Student: The target is a PTS EIIA type-2 domain-containing protein from Bacillota, with this sequence: MGFQFIPQLIETDVCVKDKEEVIRHLADKLKAHGCSDAAYADKVLLREQEYPTGLRTKCAAIAIPHAFDPAISGNHVALAILQHPIRFCNMEDTDSEIDVDMVFLMAISSAHEQLEMLQTIMRMLGDDTLFIRLVRLHDADEVCRQLNAFIEGQKS

The starting design is a 78-residue minibinder: MSEEEKEKKREEISNLLSYLAVELGESVKDVSKDPEFIKMAKKHLLYFVLPAFEEDYELLSKEEVEEIFEKKFDEAIN

This is the structural model for those sequences.
């Protein structure tokens, strides 16, 4: 009984103009699915300003915006695979920006419950090929299937 | 909140933080031995855990949270 992605929270070929637009778009998906409240997007935007999440991996650039929200239940991820890269501030050098290909909006309900989600994220970041495979996909169900297959394959 | 209750709550927060740091450090160690990956992961994971402790900064300051996390994470890596 572990963390899993669901296809209703995944979207491919997302076309937005900036990080605020993609964060609000993904927060709307979480809200529509009952995974967050109306205030969540504003919390994430404020947090991203203070703690940028743009990250260059070996194979792709991603952003993992997140906020703690006691009004949500469980841990959820909404994912956008972008049609065109969007600028996020670089986590490793906050005076610079990077063009990200994917945005994972993370809804976190409690300090204790976040452990498995974070362990999953670290395993994904450590893989050399996962994100290359994902950025090429145009079908949210296939993205979901590959992500969940990866998670299941990491459980030994 | 009494001083006794504050100290008990402070200990509970510190224990939870230490637990997260150790478990995340063990997980990162299992993923990669690359010092650059470990450095990135530590910073990234600290950023994720900080929001859960912000409402309790009167009991365990941001600086103390960061110090405990980094110390326990480093112990788990080594």
């Amino acid at each position: 009984m572990g963390f899993q992605f669901i296809p209703q929270l995944i979207e491919t070929d997302v076309c937005v103009k900036d990080k605020e637009e993609v964060i609000r778009h993904l927060a709307d998906k979480l809200k529509a699915h009952g995974c967050s409240d109306a205030a969540y997007a504003d919390k994430v935007l404020l947090r991203e300003q203070e703690y940028p999440t743009g990250l260059r991996t070996k194979c792709a650039a991603i952003a993992i915006p997140h906020a703690f929200d006691p009004a949500i239940s469980g841990n959820h991820v909404a994912l956008a695979i972008l049609q065109h890269p969007i600028r996020f501030c670089n986590m490793e050098d906050t005076d610079s920006e990077i063009d990200v290909d994917m945005v994972f909006l993370m809804a976190i309900s409690s300090a204790h419950e976040q452990l498995e989600m974070l362990q999953t994220i670290m395993r994904m970041l450590g893989d050399d090929t996962l994100f290359i495979r994902l950025v090429r996909l145009h079908d949210a169900d296939e993205v979901c299937r590959q992500l969940n297959a990866f998670i299941e394959g990491q459980k030994s | 909140m009494s001083e006794e209750e504050k100290e008990k709550k402070r200990e509970e927060i510190s224990n939870l933080l230490s637990y997260l740091a150790v478990e995340l450090g063990e997980s990162v160690k299992d993923v990669s031995k690359d010092p650059e990956f470990i450095k990135m992961a530590k910073k990234h994971l600290l950023y994720f855990v900080l929001p859960a402790f912000e409402e309790d900064y009167e009991l365990l300051s941001k600086e103390e949270v960061e110090e405990i996390f980094e110390k326990k994470f480093d112990e788990a890596i080594n």

How does it sit on the target?

Tutor: The structures and score-based outcomes here are all computed, not measured. Binder helix 1 lies along target L115, L118, Q119, M122 and R123. Helix 2 covers a largely hydrophobic surface that includes target I64, M91, M106 and L125, and helix 3 reaches target Y51.

Student: Binder F37 rests against target L125 and G126. What does F37I do?

Tutor: The mutant is far inferior to the starting design by the score. It cannot be placed reliably, so its contacts are unknown. Possibly the shorter, branched isoleucine fails to cover the surface that the ring does.

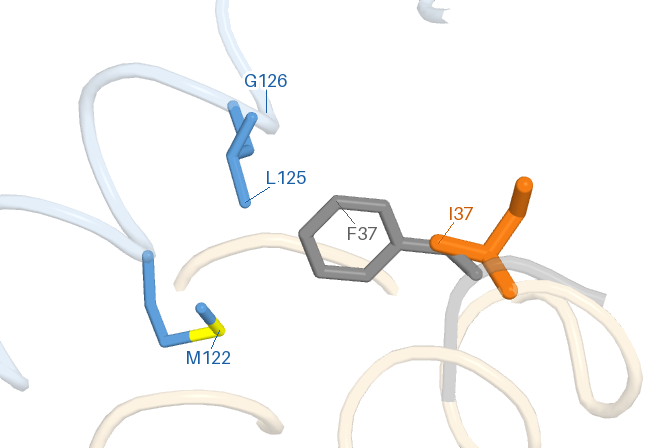
F37I laid onto the earlier design's pose near target M122, L125 and G126, with the old side chain gray, the new one orange and target residues blue. Here and below, any dashes link polar atoms that lie close in one sampled model; a bond that most other predictions lack is treated as absent in the text.

Student: On helix 1, Y19 leans on target L115. How about Y19H?

Tutor: By the score it is far inferior, so the start remains the incumbent, our best so far. Histidine only grazes target L115, and binder L50 loses target Y51. Reduced hydrophobic packing may contribute.

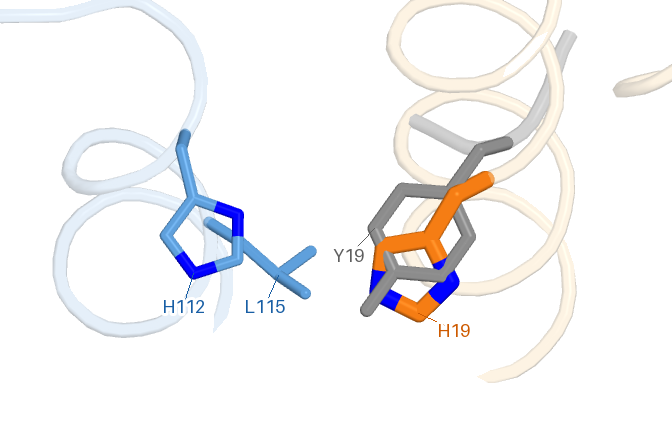
Y19H beside target H112 and L115.

Student: F48, on helix 2, nestles among target I64, H66, M106, I108 and L118. What happens with F48I?

Tutor: This is also far inferior by the score, and no dependable pose emerges. Isoleucine presumably fills that pocket less well than this design needs.

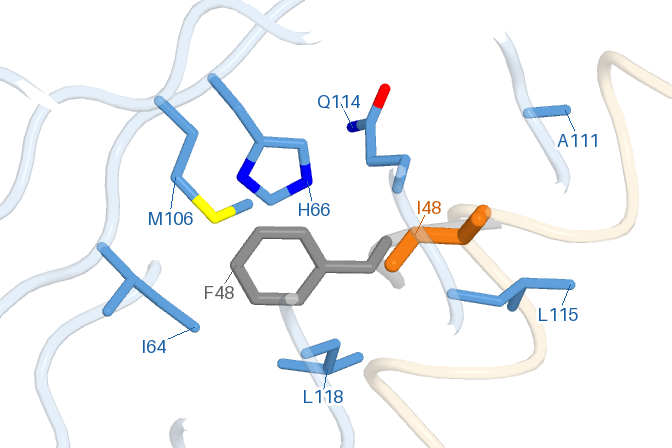
F48I among target I64, H66, M106 and L118.

Student: Binder L45 touches target L118 and M122. And L45W?

Tutor: The score rates it far inferior. Tryptophan keeps those partners and adds target Q119, but hydrogen bonds vanish between binder S27 and target Q119, and between binder K43 and the target M91 backbone. Binder F37 also loses target L125. The bulky ring probably displaces its neighbors.

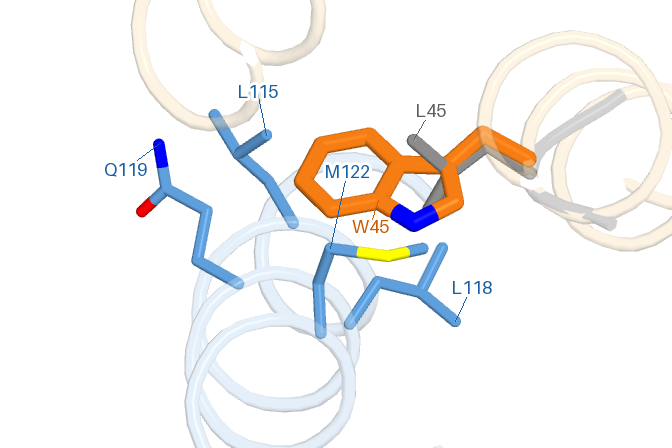
L45W against target L118, Q119 and M122.

Student: On helix 1, S27 hydrogen-bonds to target Q119, and V31 meets target R123. What about S27T/V31I?

Tutor: That mutant is superior by the score and becomes the incumbent. Threonine keeps the hydrogen bond, while isoleucine touches target M122 as well as R123. A little more packing with the polar contact preserved is a plausible reason, though neither change is tested alone.

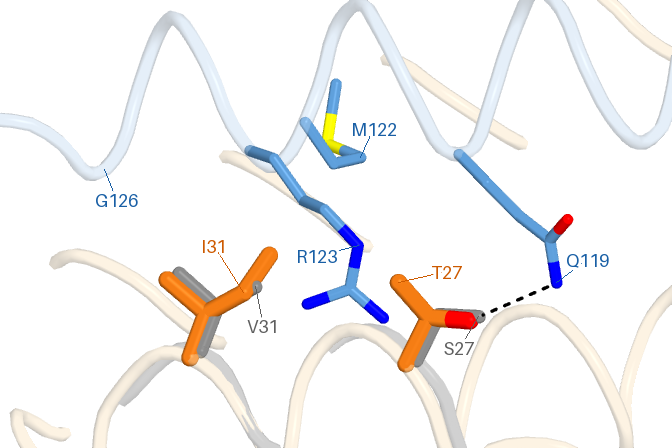
S27T/V31I with target Q119, M122, R123 and G126.

Student: Binder E23 lies against target L115, and K62, on helix 3, hydrogen-bonds to target Y51. How does E23L/K62R fare?

Tutor: It is inferior to the incumbent by the score. Leucine still touches target L115, arginine keeps the hydrogen bond and adds a salt bridge to target E50, and binder F48 gains target I121. These favorable-looking contacts do not explain the result.

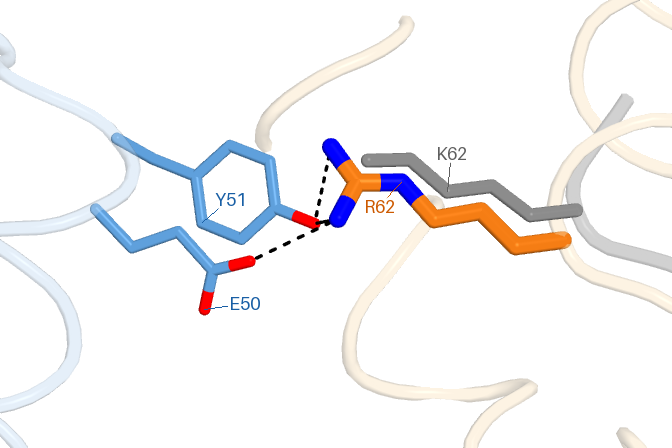
K62R beside target E50 and Y51.

Student: H44, on helix 2, sits among target I64, M91 and M122. What comes of H44L?

Tutor: It is superior by the score, so H44L is carried forward with S27T/V31I. Leucine keeps those contacts and reaches target L55, while binder K43 now nestles against target M91. This patch is nonpolar, so it probably suits leucine better than a polar histidine ring, which is costly to take out of water.

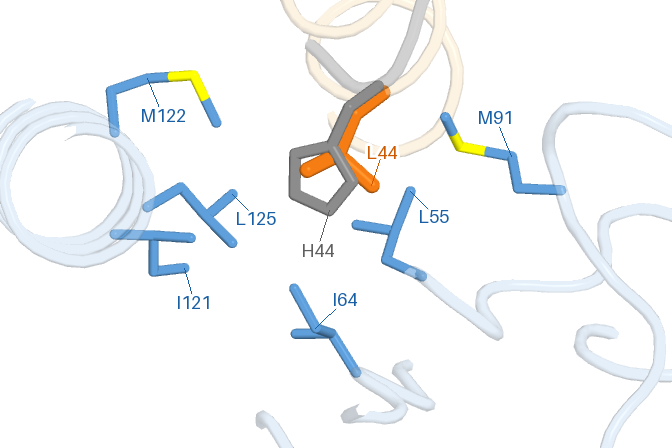
H44L among target L55, I64, M91 and M122.

Student: Binder E23 contacts target L115, and binder A41 just brushes target M122. What does E23R/A41Q give?

Tutor: A mutant that is inferior by the score. Arginine retains target L115, and both glutamine and binder T27 touch target M122. However, binder L44 loses that methionine, and binder M40 and F53 lose target M91 and A111, respectively. Glutamine may crowd a nonpolar region, but the arginine could share the blame.

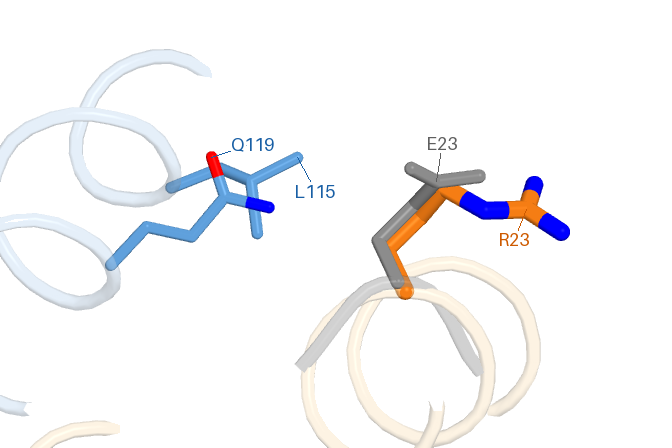
E23R near target L115 and Q119.

Student: E55, on helix 2, has no lasting contact with the target. Does E55G matter?

Tutor: The score is about level, and the incumbent stays. Glycine finds no partner either, which suggests that this side chain contributes little here.

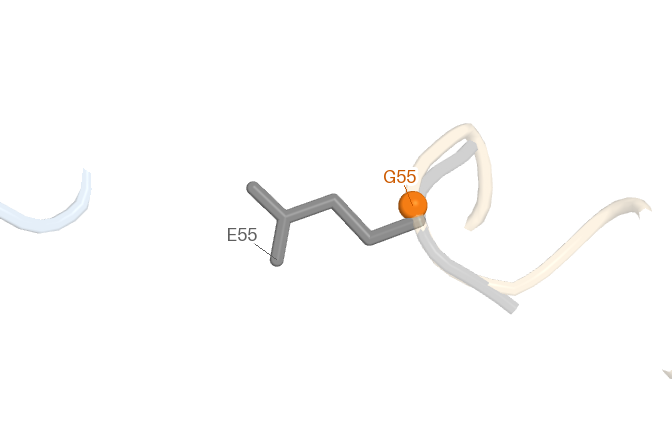
E55G, with no target residue close enough to be drawn.

Student: Binder L20 touches target A111 and L115, and binder K62 bonds to target Y51. How about L20V/K62Y?

Tutor: It roughly ties by the score and is not kept. Valine only skims leucine's partners, while tyrosine preserves the hydrogen bond. Binder E54 loses its salt bridge to target R47, and target F68 trades binder A52 for binder E54 and E55. These shifts may be minor, or may cancel out.

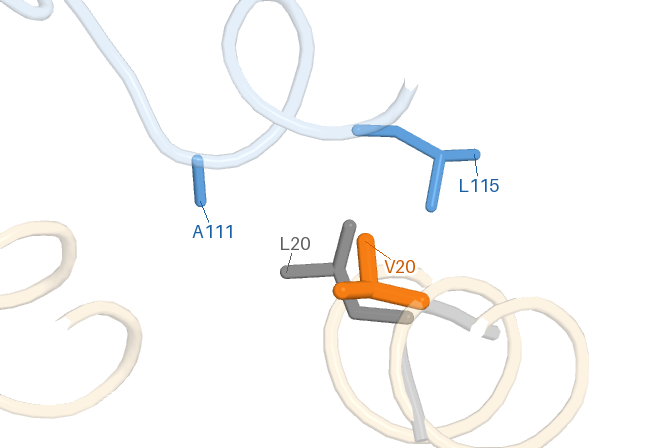
L20V beside target A111 and L115.

Student: Suppose we change both Y19, on target L115, and F48, in the pocket around target M106, to give Y19E/F48I?

Tutor: By the score it is comparable to the incumbent, which stays. Glutamate makes no stable contact, and isoleucine holds target H66, M106 and L118 but gives up I64 and I108. Both positions looked sensitive in the starting design. Perhaps the retained changes make the interface more tolerant, though the contacts do not settle this.

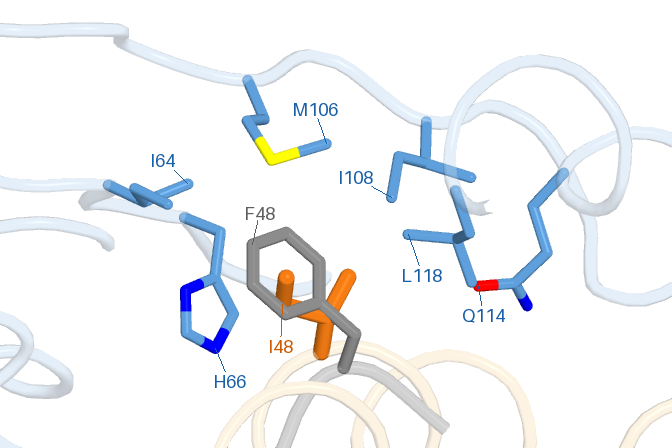
F48I with target I64, H66, M106, I108 and L118.

Student: Binder T27 hydrogen-bonds to target Q119, and binder F37 covers target L125 and G126. What about T27Y/F37N?

Tutor: That pair is far inferior by the score. Tyrosine bonds to target R123 and the target Q119 backbone, but asparagine merely brushes target K58. Binder M40 loses target M91 and L125, and binder L44 loses target M122. The new hydrogen bonds apparently cannot make up for the lost hydrophobic packing.

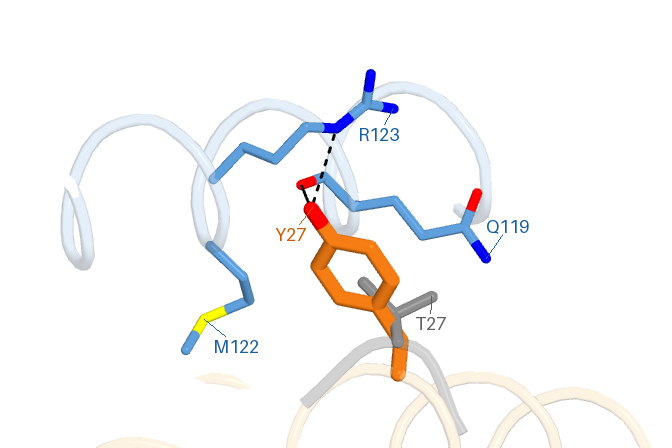
T27Y near target Q119, M122 and R123.

Student: And E23V/T27Y, where the old residues touch target L115 and Q119, respectively?

Tutor: Again far inferior by the score. Valine keeps target L115, and tyrosine spreads over target Q119, M122 and R123, bonding to the arginine. Binder Y19 and L20 both lose target L115. Since both T27Y mutants fare badly, the large ring may unseat helix 1, although it is never tested alone.

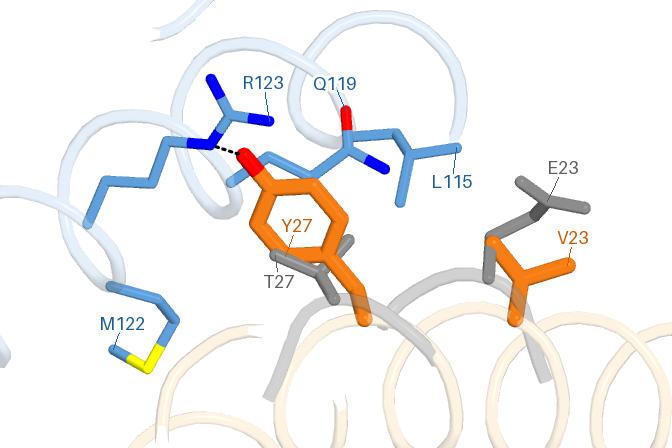
E23V/T27Y along target L115, Q119, M122 and R123.

Student: Binder F48 occupies its pocket, and A52, a turn along, touches target F68 and A111. What does F48I/A52M do?

Tutor: The score is essentially unchanged, so the incumbent holds. Isoleucine again loses target I64 and I108, while methionine keeps alanine's partners and adds target I108 and Q114. The longer side chain may compensate, but F48I is also tolerated alongside Y19E, so this does not prove a rescue.

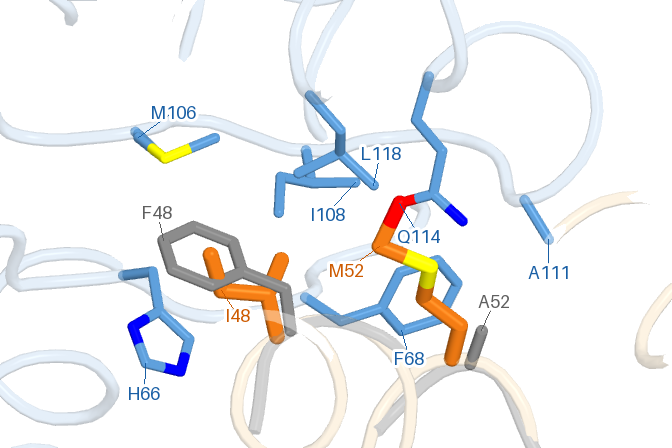
F48I/A52M among target H66, F68, M106, I108, A111 and Q114.

Student: Returning to the binder ring on target L125 and G126, how does F37Q fare?

Tutor: It is inferior by the score. Glutamine finds no consistent partner, and binder M40 loses target L125, although binder T27 gains target R123. Together with the isoleucine and asparagine mutants, this suggests that the site prefers a large hydrophobic ring.

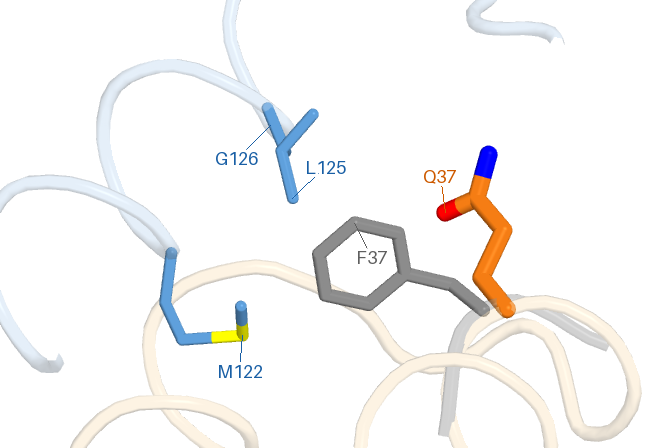
F37Q near target M122, L125 and G126.

Student: What about F48N/A52L, replacing the pocket's phenylalanine and the alanine on target F68 and A111?

Tutor: The score marks it far inferior. Asparagine hydrogen-bonds to target H66 and touches target L118, while leucine meets only target A111. The binder Y47 backbone loses its bond to target H66, and binder L16 and M40 lose target H112 and M91, respectively. A small polar residue probably suits this pocket poorly, though leucine may contribute.

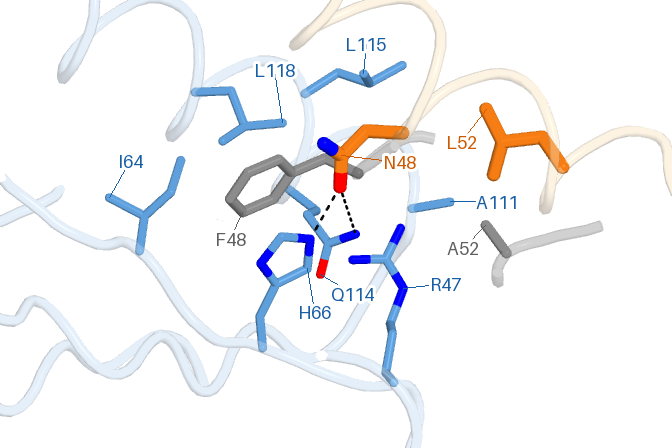
F48N/A52L with target I64, H66, A111 and L118.

Student: In the incumbent, P51 touches target R47 and F68, and A52 touches target F68 and A111. What happens with P51A/A52M?

Tutor: This mutant is superior by the score and takes over. Alanine touches target I108, and methionine spans target I108, A111 and L118. Binder E55 gains target F68. There are apparent costs: binder L44 and F48 lose target L55 and I108, respectively, the binder Y47 bond to target H66 goes, and binder E36 nears the like-charged target E92. Removing proline may relax helix 2 while methionine fills nonpolar space, but their shares cannot be separated.

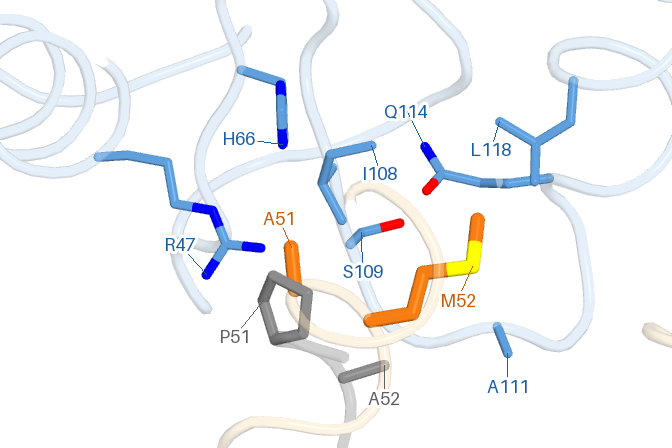
P51A/A52M near target R47, I108, A111 and L118.

Student: Which design is best overall?

Tutor: The one carrying S27T/V31I/H44L/P51A/A52M. It is far superior to the start by the score, and its interface is predicted with confidence: MSEEEKEKKREEISNLLSYLAVELGETVKDISKDPEFIKMAKKLLLYFVLAMFEEDYELLSKEEVEEIFEKKFDEAIN

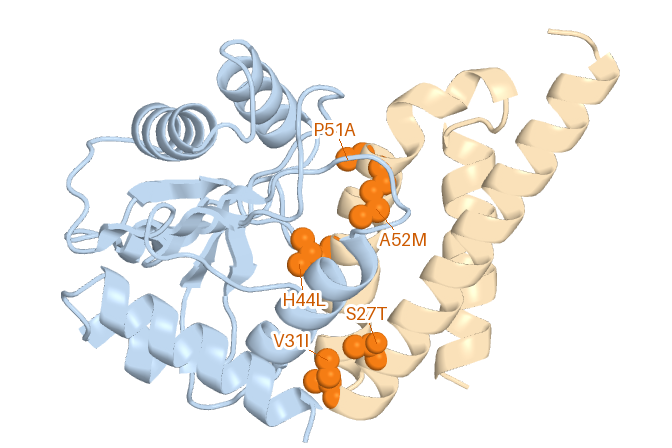
The final complex, with the target pale blue, the binder pale orange and side chains that differ from the start as orange spheres.

Student: So what does this target want from a binder?

Tutor: The predictions favor a well-fitted hydrophobic face on helix 2: F37 over target L125 and G126, leucine at 44 against target M91 and M122, and leucine rather than tryptophan at 45. Binder position 48 appears to need a nonpolar side chain, with phenylalanine the safer choice and isoleucine tolerated only in some backgrounds. Alanine at 51 and methionine at 52 are favored as a pair near target I108.

On helix 1, they favor threonine at 27, bonding to target Q119, together with isoleucine at 31 against target M122 and R123, while binder Y19 stays on target L115. They argue against polar residues at 37, histidine at 19, and the combinations that put tyrosine at 27 or asparagine at 48. An added hydrogen bond or salt bridge is no guarantee of better predicted binding, especially when the surrounding hydrophobic packing suffers.